Fitting a Minibinder to the Flavin Reductase RutF

A protein surface that mixes charged side chains, small residues and exposed backbone poses a chemical problem: a binder must cover it closely while compensating every polar group that it takes away from water. The surface here belongs to RutF, an NADH-FMN oxidoreductase of the flavin reductase (DIM6/NTAB) family from Actinomycetes.

Target sequence: MKTEDCAPSHLGVSAENYRHAISRLPTGVTVITTVGPVGCTANAVMSLSLDPPSVLLSLTTASRTLAHIRAHGRFAVNVLPWTDRRLVAQFATGTPAERFADVPWHGVGGVPVLTQASVSVVCAVRETVSLLDHTLIAGTAEWTQVNDTPATVLYGNEQYAVGL

Starting minibinder, 68 residues: ATLQELADHIEALSAAIDRYNDQQERLANGEITEEDISYYGYDNDGVITEEYLEEMAEEVYELAEELL

Predicted structure:
């Protein structure tokens, strides 16, 4: 209930203040790819389980990448290397053609994988859950590759190298 | 193509249209700038453009055509 002098909603946290605060939680940053090819930048990615090996990620319901993941049932998680940190912005906006411009990729079982990724994990969709304006995607890992390259970390809306 | 495939793409397109309209209103009102869009991966499409919507709409059209 909102009283005459109360803060707005009873939770009281604006989207802007939330964004400011949560940006101080350091995250890795990835590009999620699937058949098309289509892909998008995502930092809401976590390891879910080792039994079976699984990831959990969150994509906006508005995501073209999400629609393609649902259609094909498979996707890749590509951890962005420091040397390709420009891809954080490049895969955040624009059309698929613009996103993949000058980005080397190859297929693994038909799933696009960014050739230079620090880590790649190809997954089969296990379950999706609609939640607010996002969809959570649980994927079972089917293939992994680890390259010996530094990764990109997001903190405070800035990019930093890790593993130098 | 399947009916579920088409439904999933329609849902995504509908959500993208809503987000585009909201972004345009906020940009026009000065409530946000293009730099204010999320870089946290929560809004993994950043600023949705008309070209992006047009391509999504074309995909919906193509899927629907395959079912007829």
């Amino acid at each position: 209930m909102k009283t005459e002098d109360c803060a707005p909603s009873h939770l009281g946290v604006s989207a802007e203040n939330y964004r400011h605060a949560i940006s101080r939680l350091p995250t890795g940053v990835t590009v999620i790819t699937t058949v098309g090819p289509v892909g998008c930048t995502a930092n809401a990615v976590m390891s879910l389980s080792l039994d079976p090996p699984s990831v959990l990620l969150s994509l906006t319901t508005a995501s073209r990448t999400l629609a393609h993941i649902r259609a094909h049932g498979r996707f890749a998680v590509n951890v962005l290397p420091w040397t390709d940190r420009r891809l954080v912005a490049q895969f955040a906006t624009g059309t698929p053609a613009e996103r993949f411009a000058d980005v080397p990729w190859h297929g693994v079982g038909g799933v696009p994988v960014l050739t230079q990724a620090s880590v790649s994990v190809v997954c089969a969709v296990r379950e999706t859950v609609s939640l607010l304006d996002h969809t959570l995607i649980a994927g079972t890992a089917e293939w992994t590759q680890v390259n010996d390259t530094p990764a990109t970390v997001l903190y405070g809306n800035e990019q930093y190298a890790v593993g130098l | 193509a399947t009916l579920q495939e088409l439904a999933d793409h329609i849902e995504a397109l509908s959500a993208a249209i809503d987000r585009y309209n909201d972004q345009q209103e906020r940009l026009a009102n000065g409530e946000i700038t293009e730099e204010d869009i999320s870089y946290y991966g929560y809004d993994n499409d950043g600023v949705i453009t008309e070209e992006y919507l047009e391509e999504m709409a074309e995909e919906v059209y193509e899927l629907a055509e395959e079912l007829l």

All structures and binding outcomes below come from computation, and none is measured. Each step applies script-chosen substitutions to the incumbent, the best design so far.

1. E55→D shortens a glutamate in binder helix 3 that forms a salt bridge with target R64 and rests against T95. Compared with the incumbent, it produces equivalent predicted binding. The aspartate still meets T95 but trades the salt bridge for a backbone hydrogen bond to R64. New hydrogen bonds from the binder's loop may offset that loss. The starting design stays.

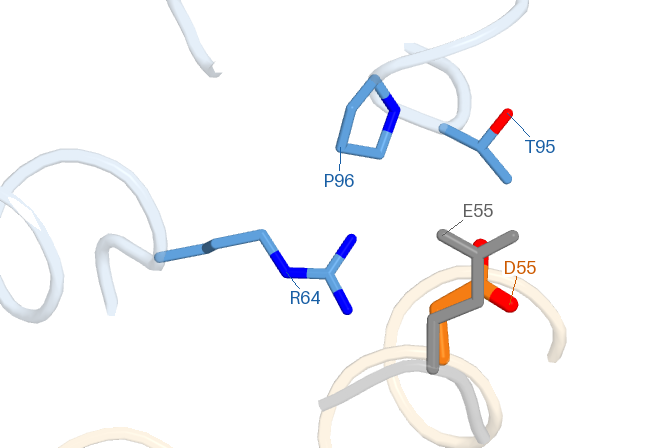
E55→D beside target R64, T95 and P96, with the old side chain gray, the new one orange and target residues blue. Here and below, any dashes link polar atoms that lie close in one sampled model; the discussion ignores those that don't recur across predictions.

2. Y42→S + D43→E + D45→Y alters helix 2 and the following loop. Binder Y42 makes a backbone hydrogen bond to target H134, D43 lies near target D133, and D45 touches target S63 and pairs with R99. The combination is predicted to be strongly detrimental to binding. No reliable pose emerges, though losing the charge that complements R99 is a plausible contributor.

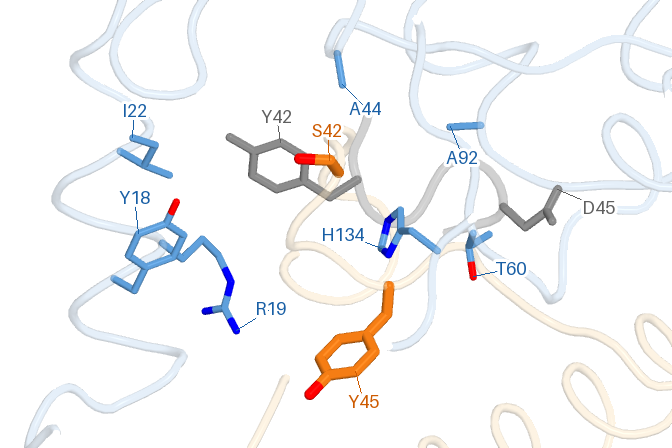
D45→Y and Y42→S, overlaid on the earlier pose, near target R19, T60 and H134.

3. D43→F removes a loop carboxylate that sits near the like charge of target D133. Introduced into this binder, it is a neutral change for modelled binding and is not kept. The pose shifts, the phenylalanine only grazes target N43, and binder D45 gains hydrogen bonds to target R64 and T65. The charge repulsion apparently costs little.

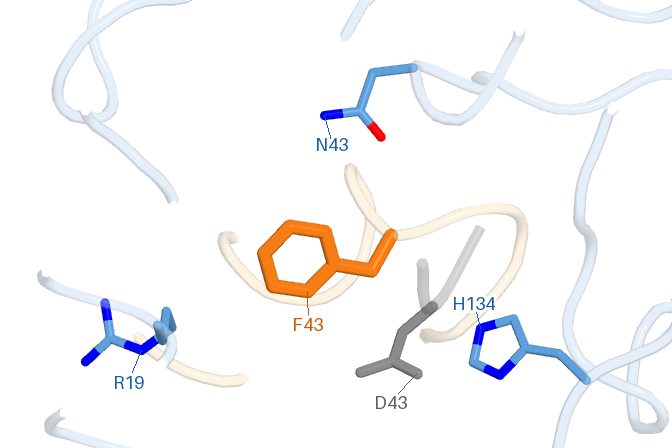
D43→F with target R19, N43 and H134.

4. Y40→I + N44→H + E59→L replaces a helix 2 tyrosine contacting target R19 and N157, a loop asparagine against target L59, and a helix 3 glutamate bonded to target R64 and H68. Were the binder to take these on, the expected result would be a large loss of binding. The variant has no dependable placement. Lost polar bonds may be responsible, but no substitution is isolated.

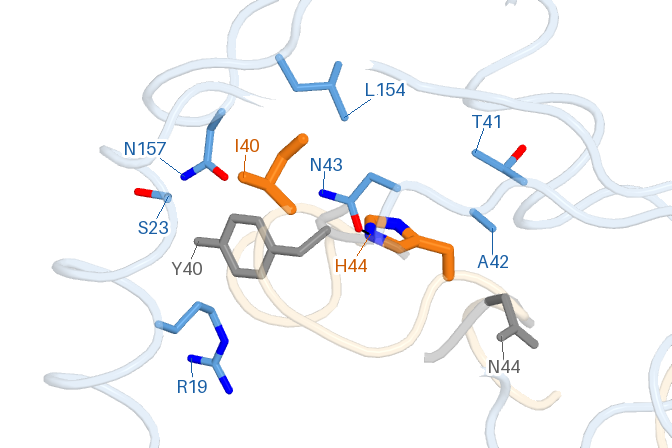
N44→H and Y40→I among target R19, N43 and N157.

5. H9→M + E55→D + M56→S changes a helix 1 histidine lying against target A67 and helix 3 neighbours that both engage target R64. Against the incumbent, the set produces tighter predicted binding and is carried forward. Binder M9 reaches target H68 as well as A67, D55 keeps the salt bridge, and S56 still touches R64. The flexible, nonpolar methionine may fit the target helix better, although the credit cannot be divided.

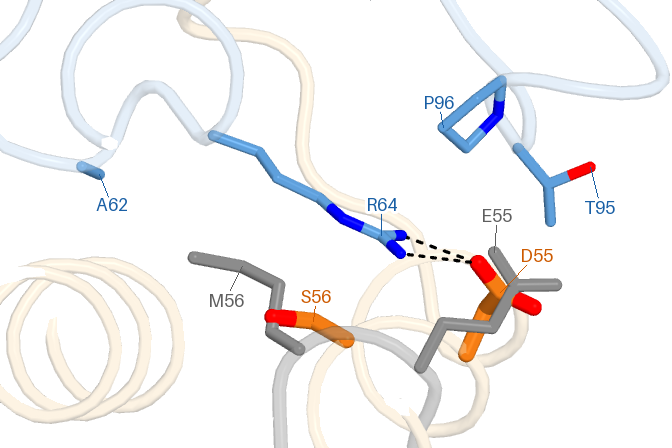
E55→D and M56→S near target R64 and T95.

6. Y40→F + G46→R + E59→H acts on the new incumbent, where Y40 only brushes target L154, loop residue G46 brushes target T60, and E59 bonds to target R64 and H68. The set is predicted to be severely detrimental to binding. With no trustworthy pose, one can only infer that the lost salt bridge, or a bulky cation near target R99, is costly.

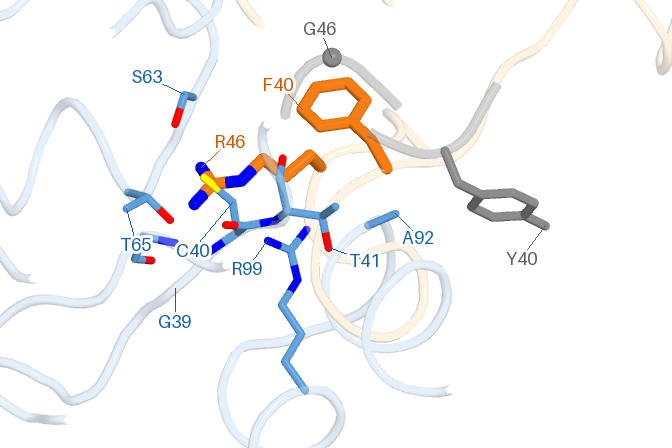
Y40→F and G46→R, overlaid on the earlier pose, with target T41, A92 and R99.

7. M9→F + G41→I + D55→E enlarges the methionine against target A67 and H68, a helix 2 glycine skimming target T41 and N43, and the aspartate paired with target R64. Together they are a major setback for computed binding. No convincing complex forms. Since glutamate serves at position 55 in the starting design, crowding at 9 or 41 seems the likelier cause.

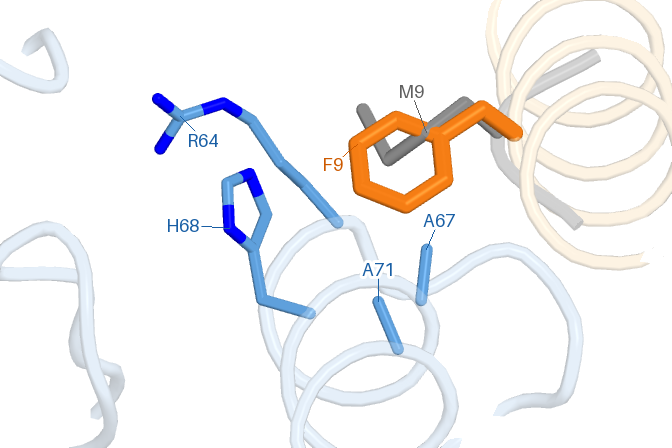
M9→F beside target A67, H68 and A71.

8. G41→H + Y42→W + D43→H replaces that same glycine, a tyrosine now resting on target S23 and L154, and an aspartate in marginal contact with target T60 and H134. Were the binder to adopt them, the modelled result would be a loss of binding. H41 meets target R19, but W42 finds no steady partner and H43 remains peripheral. Binder D55 also loses its salt bridge, suggesting that the added bulk disturbs distant contacts.

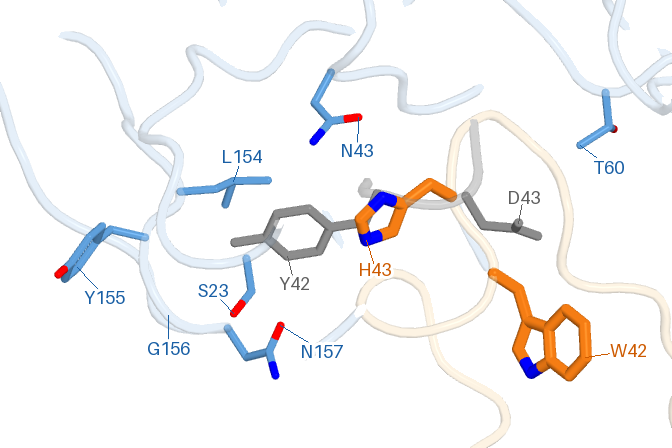
D43→H and Y42→W among target S23, T60 and L154.

9. R19→Y + Y39→W replaces the binder's own R19, which pairs from helix 1 with target D133, and a helix 2 tyrosine lying against the target's R19. Relative to the incumbent, this produces looser predicted binding. W39 reaches target V88, A89 and A92, but Y19 holds no lasting contact, and binder N44 loses its hydrogen bonds to the backbone of target N43 and A44. The new packing apparently fails to repay these polar losses.

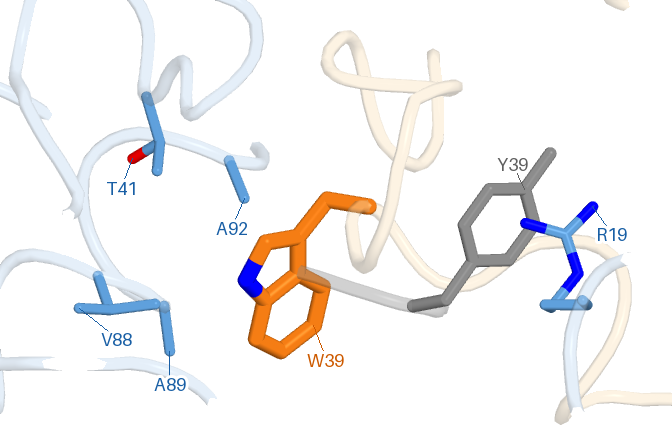
Y39→W with target R19, V88, A89 and A92.

10. G46→V adds a branched side chain where the binder's loop lightly touches target T60. It is predicted to be detrimental to binding. Valine merely grazes target T60 and A92, while binder N44 loses its bonds to the target backbone and M9 leaves target H68. Glycine probably permits a loop shape that valine resists.

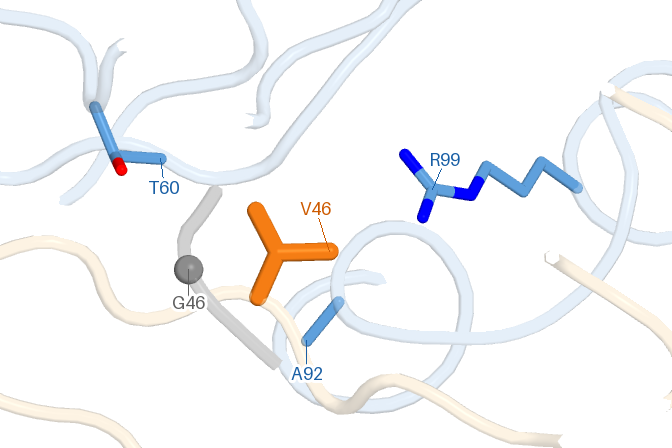
G46→V near target T60, A92 and R99.

11. D36→G + Y52→P removes a helix 2 aspartate paired with target R19 and a helix 3 tyrosine that leans on target R64 and hydrogen-bonds to its backbone. In this binder, the pair is a severe setback for predicted binding. The pose is unresolved. Glycine and proline both tend to destabilize helices, so damage to the fold may compound the lost contacts.

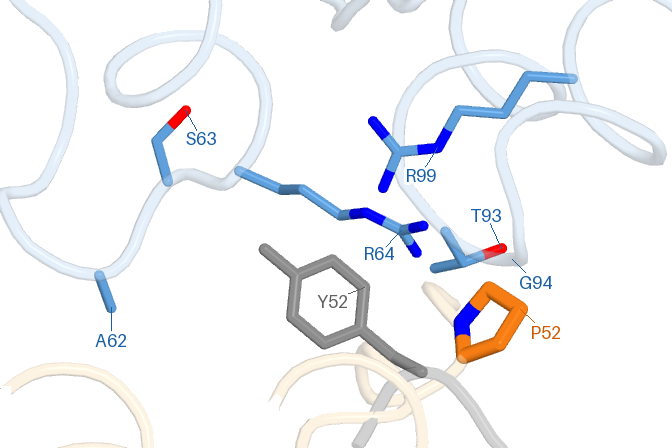
Y52→P, overlaid on the earlier pose, near target R64, T93 and G94.

12. A16→L + G41→A + Y42→T changes a helix 1 alanine just reaching target A62, the glycine near target T41 and N43, and the tyrosine on target S23 and L154. Were these adopted, the computed result would be a large loss of binding. No credible pose is available to explain it, though crowding and loss of the aromatic ring are candidates.

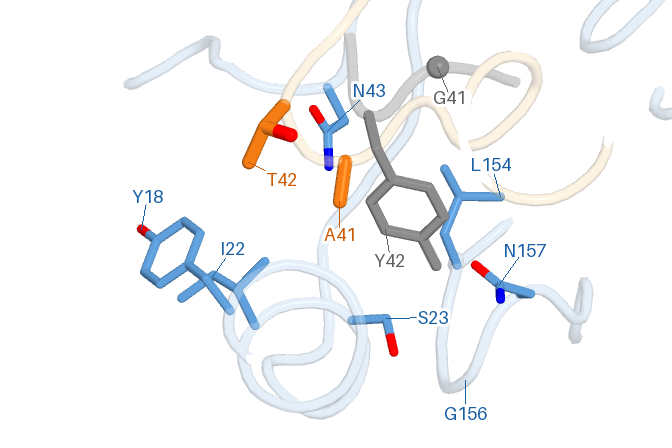
Y42→T and G41→A, overlaid on the earlier pose, with target S23, N43 and L154.

13. Y42→F removes only the hydroxyl from the ring against target S23 and L154. Compared with the incumbent, it produces weaker modelled binding. The phenylalanine scarcely reaches target T41, binder R19 loses its salt bridge, and binder N44 loses part of its hold. The hydroxyl may help to orient this region, although no hydrogen bond of its own accounts for that.

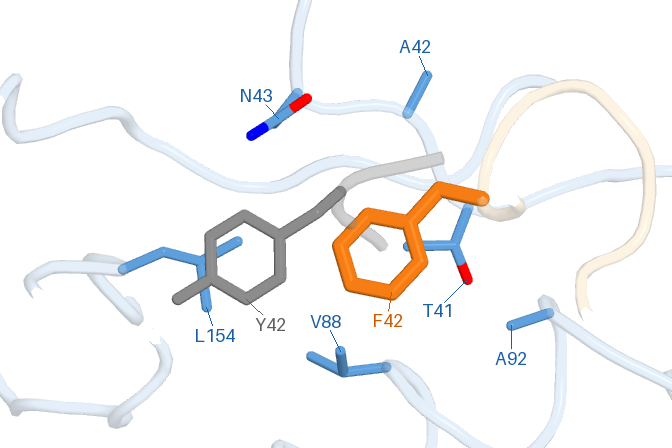
Y42→F, with the old binder overlaid on the new pose, near target T41, V88 and L154.

14. D8→Y replaces a helix 1 aspartate resting against target R70. Applied to this binder, it is predicted to be beneficial for binding and joins the incumbent. The tyrosine spreads over target A67, R70 and A71, and binder E11 gains a salt bridge to R70. Alanine methyl groups and the arginine's aliphatic stem probably make a good bed for a ring.

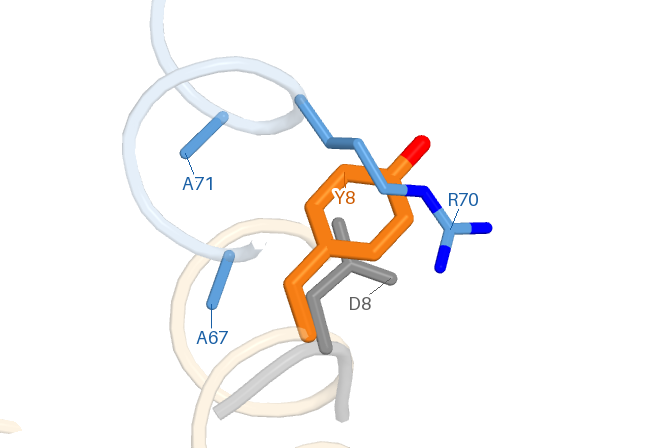
D8→Y beside target A67, R70 and A71.

15. I48→Y + Y52→M changes a loop isoleucine that skims target A62 and the tyrosine bonded to the backbone of target R64. Introduced together, they are an improvement for predicted binding and are retained. Y48 lies against A62 and hydrogen-bonds to target T60, while M52 settles on target T93 and G94. These contacts seem to outweigh the lost bond, though neither substitution is tested alone.

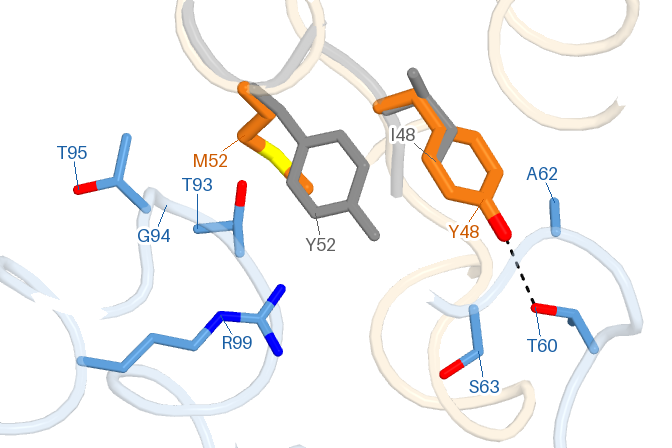
Y52→M and I48→Y with target T60, A62, T93 and G94.

16. M9→K + D36→S + Y48→Q replaces the binder's contacts with target A67 and H68, with R19, and with T60 and A62, respectively. Were the binder to take these on, the expected result would be a steep loss of binding. No reliable pose is found, perhaps because nonpolar packing and a salt bridge are sacrificed at once.

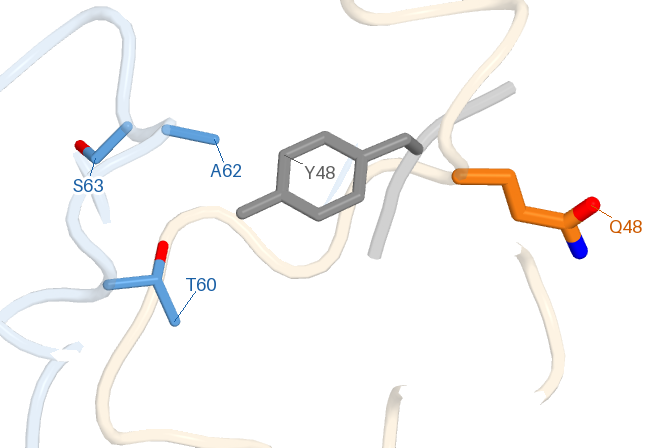
Y48→Q near target T60, A62 and S63.

The best design is that of step 15, carrying D8→Y + H9→M + I48→Y + Y52→M + E55→D + M56→S. Its interface is modelled with confidence, and its predicted binding is far better than that of the starting design.

Final sequence: ATLQELAYMIEALSAAIDRYNDQQERLANGEITEEDISYYGYDNDGVYTEEMLEDSAEEVYELAEELL

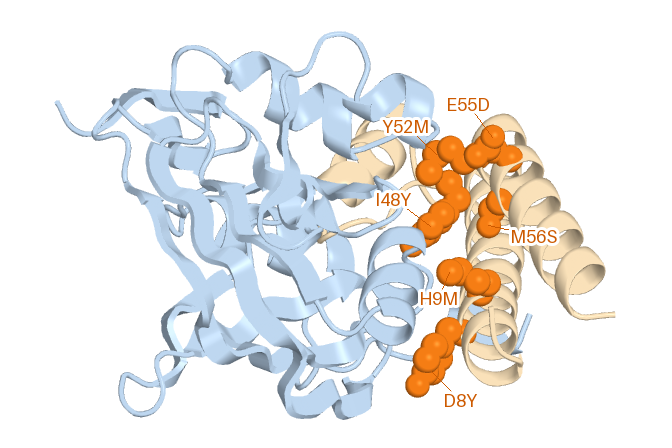
The final complex, with the target pale blue, the binder pale orange and side chains that differ from the start as orange spheres.

For this target, the predictions favor aromatic or flexible nonpolar side chains laid over small residues. Binder Y8 and M9 cover the target helix around A67 and A71, Y48 covers A62 while bonding to T60, and M52 covers T93 and G94. Only Y8 shows its benefit in isolation. The favored designs also match charges, with acids at binder positions 11, 36 and 45 facing target R70, R19 and R99, acids at 55 and 59 facing R64, and binder R19 facing D133.

Around the binder's loop, the predictions favor keeping tyrosine at 42 and glycine at 46, each supported by a single substitution, along with the N44 that bonds to the target backbone. Position 43 appears more tolerant. On the less direct evidence of combined substitutions, they disfavor enlarging G41, removing salt bridges and placing helix breakers at 36 or 52.